Stepwise Mutations in a Nanobody Against Protein-L-isoaspartate O-methyltransferase

The target is the bacterial enzyme protein-L-isoaspartate O-methyltransferase, and the binder is a nanobody; residues in each are numbered sequentially along the chain shown.

Target sequence: MDFANERRAMIDLLVQRGIRDRRVLDAMAQVPRHAFVPENERSFAYSDQALPIGEGQTISQPYMVALMVEALQLAPTDRVLEVGAGSGYAAAVLSRIVAKVHTVECREALAERAVALIQALGYTNITVHIGDGTQGLPDYAPFDAILVSAASPWVPAPLREQLASSGRLVIPVGGRQAQILLRLRREGDTLRTERLCDVRFVPLIGGHAWTAERYPER

Starting nanobody, the first baseline: QVQLQESGGGLVQAGGSLRLSCAASGSIGSILYMGWYRQAPGKQRELVAHSFDGLENDYADSVKGRFTISRDNAKNTVYLQMNSLKPEDTAVYYCNADVWVSANTAYEYWGQGTQVTVSS

Modelled complex:
Amino acid sequence: MDFANERRAMIDLLVQRGIRDRRVLDAMAQVPRHAFVPENERSFAYSDQALPIGEGQTISQPYMVALMVEALQLAPTDRVLEVGAGSGYAAAVLSRIVAKVHTVECREALAERAVALIQALGYTNITVHIGDGTQGLPDYAPFDAILVSAASPWVPAPLREQLASSGRLVIPVGGRQAQILLRLRREGDTLRTERLCDVRFVPLIGGHAWTAERYPER
Amino acid sequence: QVQLQESGGGLVQAGGSLRLSCAASGSIGSILYMGWYRQAPGKQRELVAHSFDGLENDYADSVKGRFTISRDNAKNTVYLQMNSLKPEDTAVYYCNADVWVSANTAYEYWGQGTQVTVSS
């Protein structure tokens, strides 16, 4: 299936909805989103909706990926951490914009699939880590930007601490039913937080976010 | 401007209790986030307890069951009740809050810290 027309329509919708950053738009025009979804979902890959990817996880709505990546205010020399690799799609989009992407996924099966796909697509500036992303990656810190692709009850302290000077962190924060998308920016010795919009994401599981005790399965 | 002032630290015997207070002053919007952090000599600063508005409070594993965070909105004051204190709890304790200054912008504030020393 050639999804060229569908991908072009996705980009047109992003522009219509207010996405302006040419680097974000160009990256999303390059990355084959349909490769990051299960075969039975591929006909919907470019619709502006989240899709299931297994392990109770989803690939985020194209508009939400674009909005979050644009909000990071990226530069081509940036070193970026993504928490919650999921399918690997957002990491792939980031990798077309910045120098280096580190992404952390706690679910081994998802991480292994993301690695295989990233390698098959020839993206050489992404490293996928298996582990608790709420701890960040201290050995690779600081980061110029951090993207969190799942909802947290609060901003994990390690992620706040691992921001570089003038670093940006974009994260959904709130309870089970609804969250606020926040952008934090390091300004000297302090952080400034901006509310971007209301969102609904899958829960971020980890020691500095939700745990089985705080977010029990039904 | 918002200022955070901690108090209630001091020297206490193991098994004892202390209550830390963090008073917020200045023009204060609603509080998005509040937390207590501590830093022992030679160690990294660590989260002790925190809460976001409208969510349950949470605690580091090392203090669960012994420490309780609470707030008194009428006094713009946050408390950390510390019971069954251990020598390992010896540290400087810092209050941290993110406070909305407009509908869409919040700033982080830190207190200066208060010393807690637990003798064996």

All structures and binding outcomes described here were computed by models, and none has been measured in an experiment.

The first design carried F52V/E56I/A106N. In the baseline, F52 and E56 lay in CDR2, where F52 packed against the target's V173 and E56 had no steady partner. A106, in CDR3, joined its backbone to that of the target's T193 by a hydrogen bond. The triple mutant was predicted to bind much more weakly, so the baseline was kept. The model did not settle on a reliable pose, which leaves no new contacts to read. Valine is smaller than phenylalanine and not aromatic, so lost packing at position 52 may have contributed, but the three mutations were not separated.

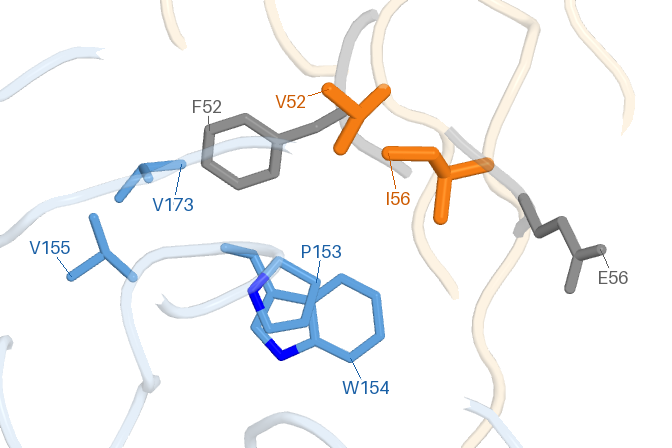
F52V and E56I laid onto the earlier design's pose, near target residues P153, W154, V155 and V173; old side chains are gray, new ones orange and the target's residues blue. These views use one predicted model apiece and draw its polar contacts as dashes; the text follows the consensus of the predictions, so the two can differ.

The second design made a single CDR3 mutation, N104Y. N104 held the target's R195 through a hydrogen bond between the two backbones. The change was predicted to be tolerated, with affinity about the same, and the baseline stayed in place. Y104 kept the backbone bond and added packing against R195. Elsewhere, L47 of the binder gained contact with the target's A157, while D58 no longer packed on R214. These small gains and losses may simply have offset one another.

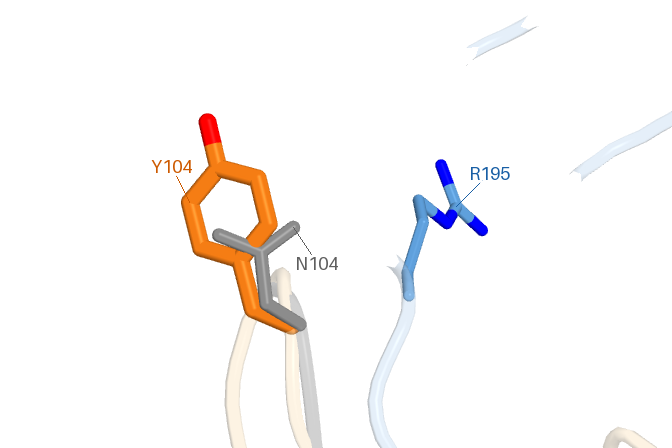
N104Y beside target residue R195.

Next came N57M/D58E/T105I. N57, in CDR2, had no steady contact with the target. Its neighbor D58 packed on W154 and R214 and formed a salt bridge with R214. T105, in CDR3, packed on R192. Predicted affinity was essentially unchanged, and the baseline was not replaced. E58 gave up the salt bridge but kept its packing on W154 and added a hydrogen bond to it. M57 came only marginally near W154, I105 still packed on R192, and the binder's E56 now leaned on W154 as well. The new contacts with W154 may have made up for the lost charge pairing.

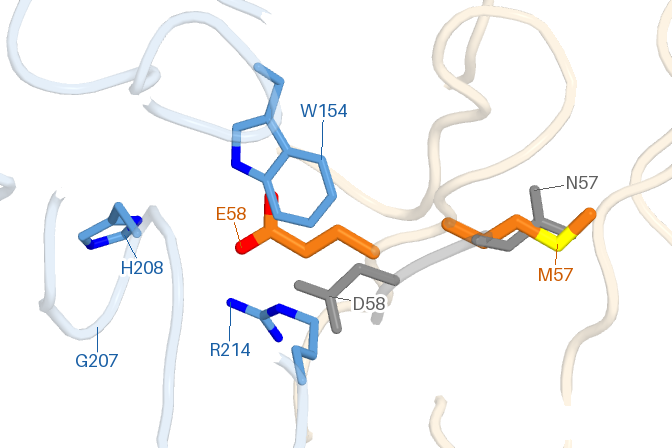
N57M and D58E near target residues W154, G207, H208 and R214.

The fourth design combined L32P/N104R/A106P. L32, in CDR1, only grazed the target's L182 and T193. N104 and A106 each supplied a backbone hydrogen bond, to the backbones of R195 and T193 respectively. The combination was predicted to be severely damaging, and the baseline was retained. No dependable pose emerged, so the fate of those bonds is unknown. One plausible factor is charge: R104 would place a positive side chain near the target's positive R195, whereas the uncharged Y104 had been tolerated there.

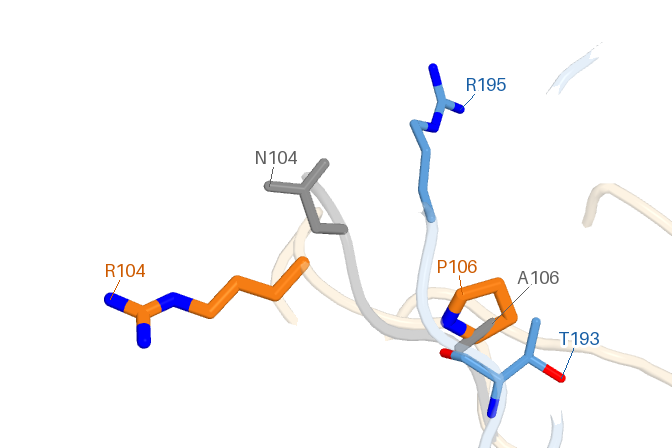
N104R and A106P laid onto the earlier design's pose, near target residues T193 and R195.

The next design joined one mutation from each CDR, Y33N/D58E/A103P. Y33 lay at the edge of the interface, just touching the target's R160, and A103 was similarly marginal to R195. D58 still had its packing on W154 and R214 and its salt bridge with R214. This design was predicted to bind more tightly, and all three mutations were carried forward into a new baseline. N33 touched R160 as lightly as before. E58 packed on W154 without the salt bridge, E56 also came to rest on W154, and the backbone of P103 formed a hydrogen bond to R195. That added bond is a reasonable candidate for part of the gain, but the mutations were not tested singly, so none can be given the credit.

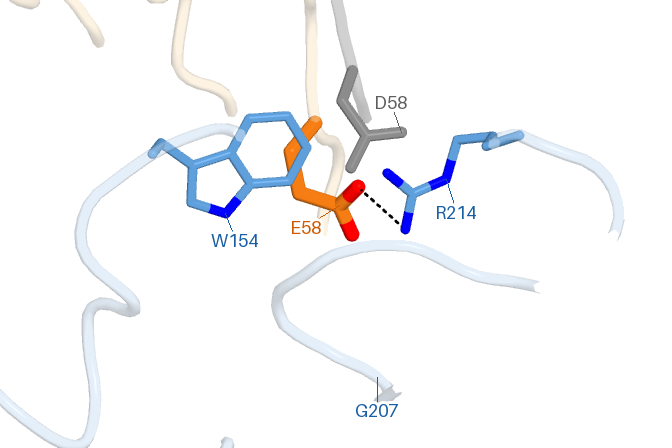
D58E near target residues W154, G207 and R214.

F52I was then tried alone on the new baseline, in which F52 packed on both W154 and V173. Predicted affinity was lower, and F52 was kept. I52 still met W154 but lost V173. Because this was a single mutation, the loss belongs to position 52. Isoleucine is greasy but smaller than phenylalanine and has no aromatic ring, which suggests that size, aromaticity or both matter here.

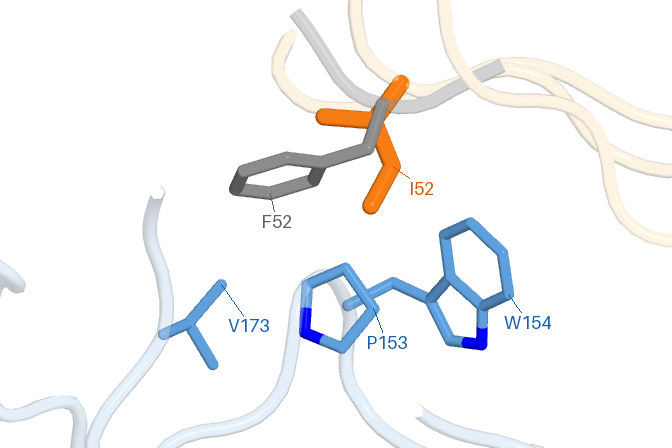
F52I near target residues P153, W154 and V173.

The seventh design carried E58V/A106Y/Y107L. E58 packed on W154, A106 contributed its backbone bond to T193, and Y107, next to it in CDR3, packed on R192. The three mutations together were predicted to be strongly damaging, and the baseline did not change. Again the model gave no trustworthy pose. Valine is shorter than glutamate and has neither its charge nor its polar group, so it could not replace what E58 offered, but the design does not show how much each position cost.

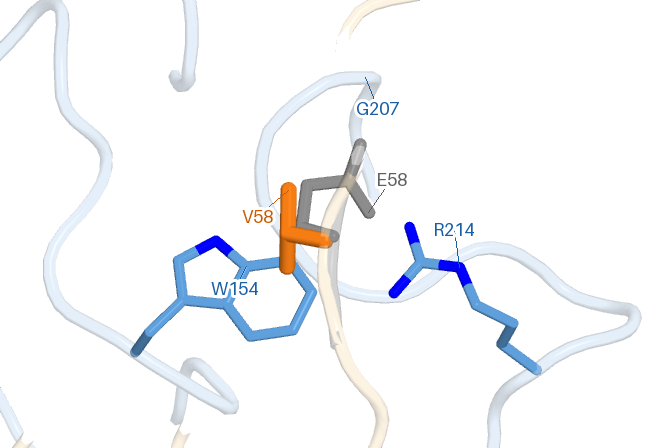
E58V laid onto the earlier design's pose, near target residues W154, G207 and R214.

N57Y followed as a single mutation. N57 made only slight contact with W154. The larger side chain was predicted to be tolerated, giving no real change in affinity, and the baseline kept its asparagine. Y57 touched W154 and R214, both lightly. A side chain that grazes the target before and after the change would be expected to matter little.

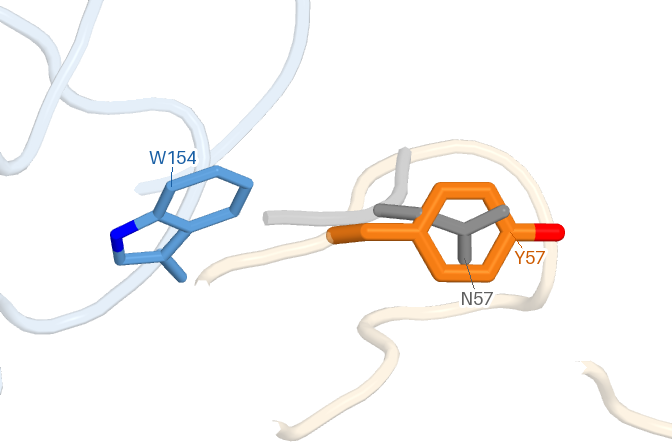
N57Y near target residue W154.

The ninth design tested N33E, placing an acid where N33 just touched the basic R160. It was predicted to bind more weakly, and N33 stayed. The outcome is instructive because E33 did form a salt bridge with R160, and the binder's L32, L55 and E56 gained packing on T193, P153 and R214. R160 was already paired with two acids of the binder, D98 and E108, so a third may have added more repulsion among like charges than useful attraction.

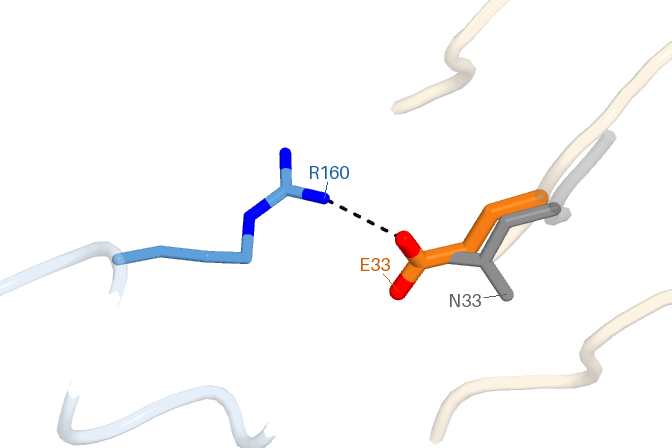
N33E beside target residue R160.

E56G was the next single mutation. E56, in CDR2, packed on two tryptophans of the target, W154 and W210. Removing its side chain was predicted to be advantageous, and G56 entered the baseline. The glycine only brushed W154, but the binder's neighboring L55 now packed on P153. The likely reading is that the large, charged side chain suited this aromatic surface poorly, and that its removal gave L55 better access.

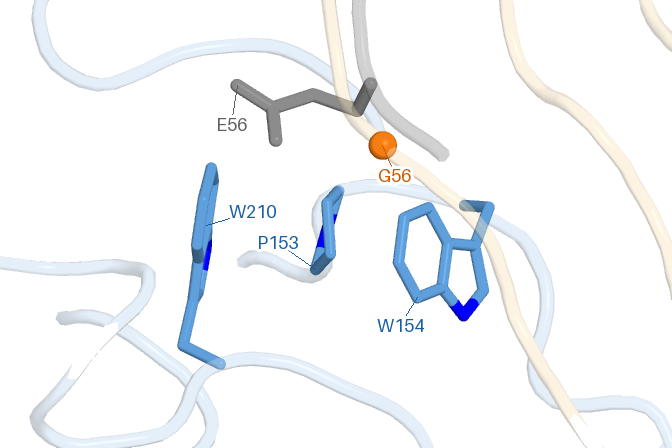
E56G near target residues P153, W154 and W210.

L55Y then tested that neighbor. L55 packed on P153 and W154. Affinity was predicted to be about level with the baseline, which was left as it was. Y55 made many more contacts: it packed on P153, W154, G174, G175 and W210, and its side chain formed a hydrogen bond to the backbone of G175. At the same time, P103 lost its backbone bond to R195. That distant loss may have canceled the local gain, a reminder that a longer list of contacts need not mean tighter predicted binding.

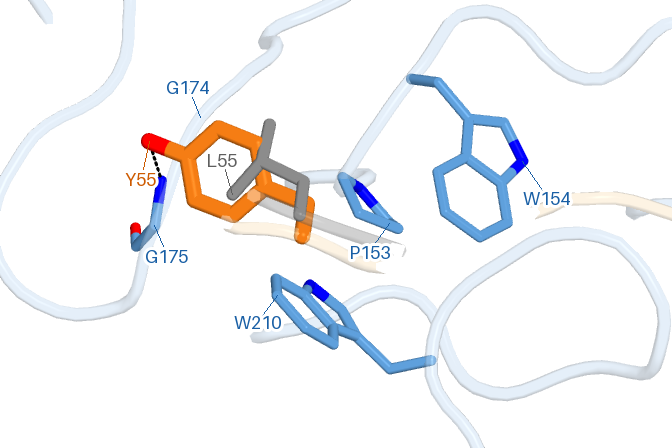
L55Y near target residues P153, W154, G174, G175 and W210.

The twelfth design carried N57Y/E58M/E108N. N57 lightly touched W154 and R214. E58 was by now well engaged: it packed on W154 and A157, and its side chain bonded to the backbone of A157 and to H208. E108, in CDR3, formed a salt bridge with R160, gave backbone hydrogen bonds to T190 and to the backbone of L191, bonded L191's backbone through its side chain as well, and packed on L191. The design was predicted to bind far more weakly, and the baseline stood. M58 packed on W154 and H208 but made no hydrogen bonds. N108 kept its packing and one backbone bond with L191, losing the salt bridge. L47 also lost A157. Since N57Y alone had been tolerated, suspicion falls on the two lost glutamates, though they were not separated.

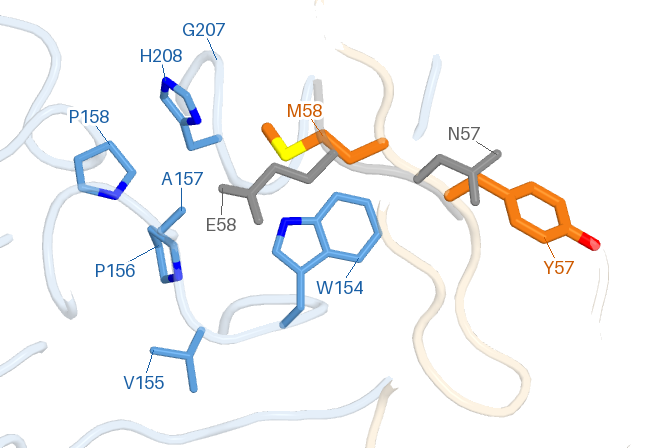
N57Y and E58M near target residues W154, V155, P156, A157, P158, G207 and H208.

N33F/L55Y/T105I came next. N33 grazed R160, L55 packed on P153 and W154, and T105 packed on R192. Predicted affinity was lower, and none of the three was adopted. F33 still only grazed R160, Y55 moved to G174 and G175, and I105 packed on R192 and E194, while the binder's Y107 gained a hydrogen bond to R192. L55Y had been neutral alone, which hints at one of the other mutations or at their combination; the contacts do not settle the matter.

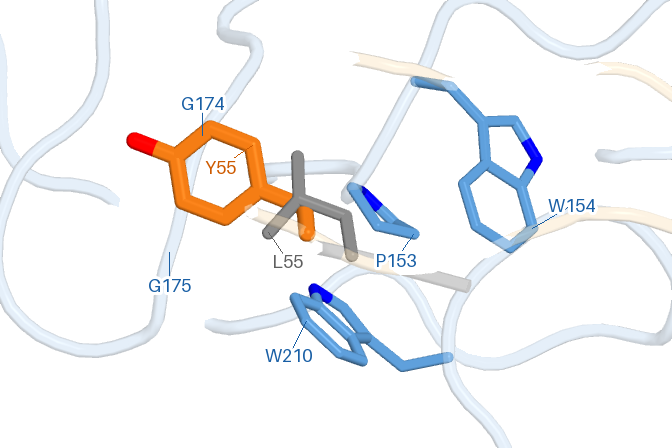
L55Y near target residues P153, W154, G174, G175 and W210.

The next design, D98Q/T105H/E108W, altered three CDR3 residues. D98 formed a salt bridge with R160, T105 packed on R192, and E108 had its own salt bridge with R160 as well as its bonds to T190 and L191. The set was predicted to be very damaging, leaving the baseline untouched. Q98 bonded to T193, H105 bonded to R192 and packed on E194, and W108 packed on R160 and L191. Y37 and D61 of the binder gained hydrogen bonds to R160 and Q135, but P103 lost its bond to R195. The simplest inference is that neutral side chains could not replace two acids facing a basic residue.

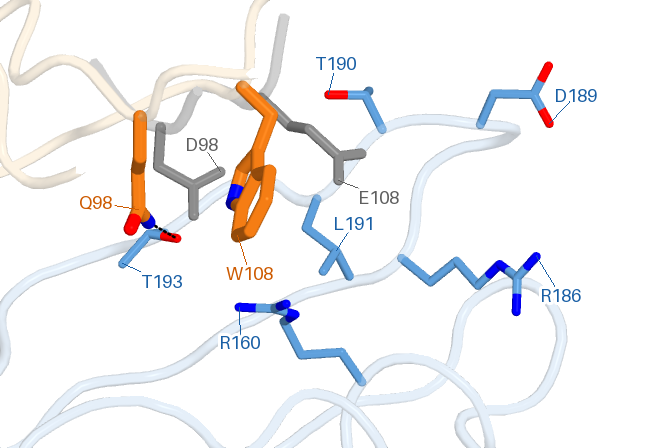
D98Q and E108W near target residues R160, R186, D189, T190, L191 and T193.

G56S returned to the CDR2 position where glycine only brushed W154. The design was predicted to bind more weakly, so glycine was kept. S56 actually packed more closely on W154. As the mutation stood alone, the cost belongs to this position, and even a small side chain may crowd the site.

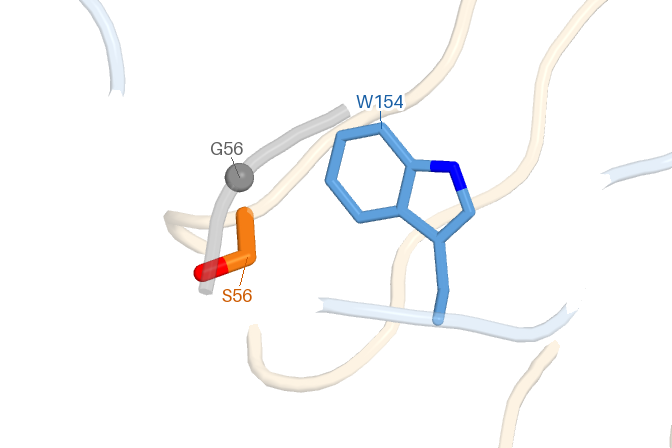
G56S beside target residue W154.

G56A tried the smallest step up from glycine at the same light contact with W154. Again, predicted affinity fell, and G56 remained. A56 packed on W154, while P103 lost its backbone bond to R195. Alanine adds only a methyl group and no polarity, so the result is consistent with added size being the problem.

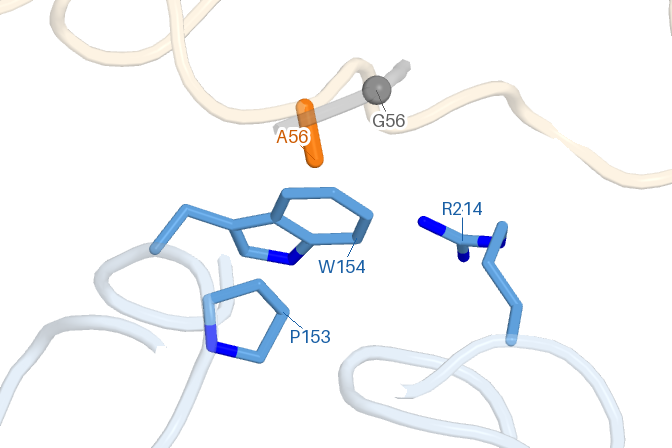
G56A near target residues P153, W154 and R214.

The following design combined F52Y/N96K/Y107F. F52 packed on W154, N96 in CDR3 just touched R160, and Y107 packed on R192. It was predicted to bind much more weakly, and the baseline was kept. Y52 and F107 preserved the packing of the residues they replaced. K96, however, set a positive charge close to the positive R160, and contacts weakened elsewhere: N104 no longer packed on R195, and E108 lost its backbone bond with L191. Repulsion between K96 and R160 is the likeliest contributor, though the design does not isolate it.

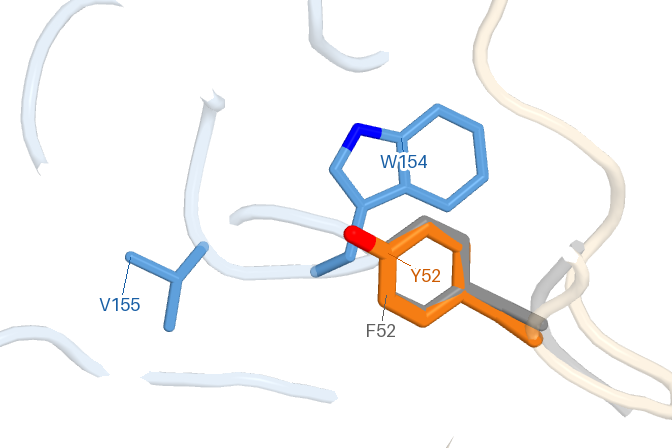
F52Y near target residues W154 and V155.

The last design carried L55M/E58M/E108V. L55 packed on P153 and W154; E58 and E108 held the packing, hydrogen bonds and, for E108, the salt bridge already described. The combination was predicted to be highly damaging, and it was not adopted. M55 packed on P153, G174 and W210, M58 on W154 and H208, and V108 on L191 alone. L47 lost A157, and N104 lost its packing on R195. Replacing two charged, hydrogen-bonding side chains with greasy ones probably cost more than the remaining packing could return.

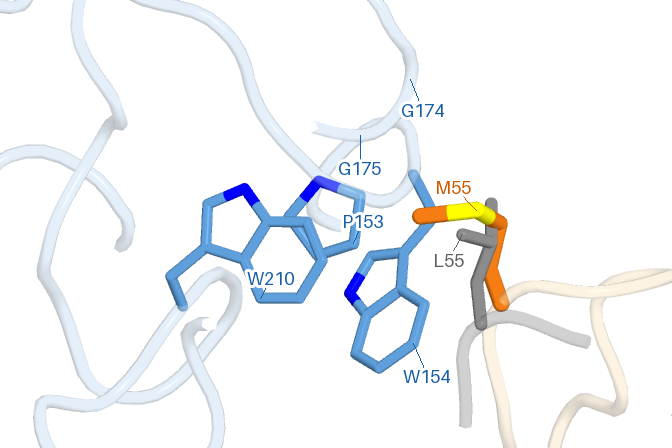
L55M near target residues P153, W154, G174, G175 and W210.

The best design overall was therefore the baseline reached with E56G, which differs from the starting nanobody by Y33N/D58E/A103P/E56G. It is predicted to bind far more tightly than the start, with moderate confidence in its modelled interface.

Final nanobody: QVQLQESGGGLVQAGGSLRLSCAASGSIGSILNMGWYRQAPGKQRELVAHSFDGLGNEYADSVKGRFTISRDNAKNTVYLQMNSLKPEDTAVYYCNADVWVSPNTAYEYWGQGTQVTVSS

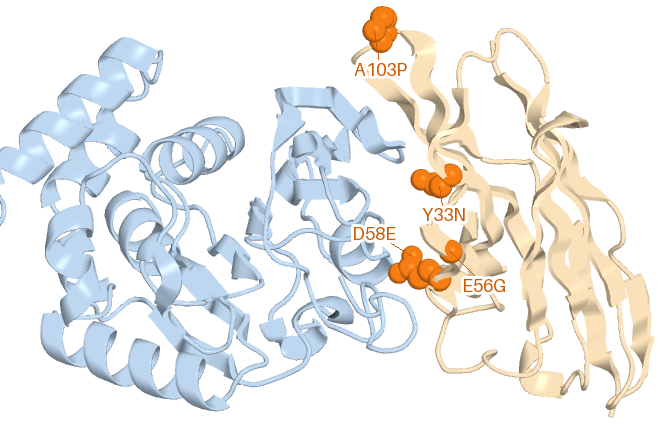
The whole final complex, with the target in pale blue, the binder in pale orange and the side chains that differ from the start as orange spheres.

Taken together, the predictions favor a binder that meets this target with two different surfaces. CDR3 faces a basic strip, R160, R192 and R195, and there the acids D98 and E108 pair with R160. Every design that replaced E108 was predicted to be much weaker, as was the one that replaced D98, though always alongside other mutations. More acid is not automatically better, since N33E formed a salt bridge and still lost predicted affinity. Added positive charge looks unwise: both designs that brought it to this strip fared badly, again in combinations.

CDR2 faces W154 and its surroundings. Position 52 favors a large aromatic side chain; isoleucine was worse on its own, and tyrosine was never tested alone. Position 56 favors glycine, the clearest lesson here, because glutamate, serine and alanine were each worse in direct comparison. Position 58 appears to favor glutamate, which can pack on W154 and also form hydrogen bonds; the designs with valine or methionine there were much weaker, but never as single mutations. Positions 55 and 57 are more forgiving, with tyrosine tolerated at each.

Position 106 is best left as alanine on present evidence, since all three designs that changed it were predicted to be much weaker, though none changed it alone. P103 belongs to the best design, but its own share of the gain remains untested. The general advice is to keep the paired acids, the aromatic residue at 52 and the bare glycine at 56, and to avoid judging a mutation only by how many contacts it adds.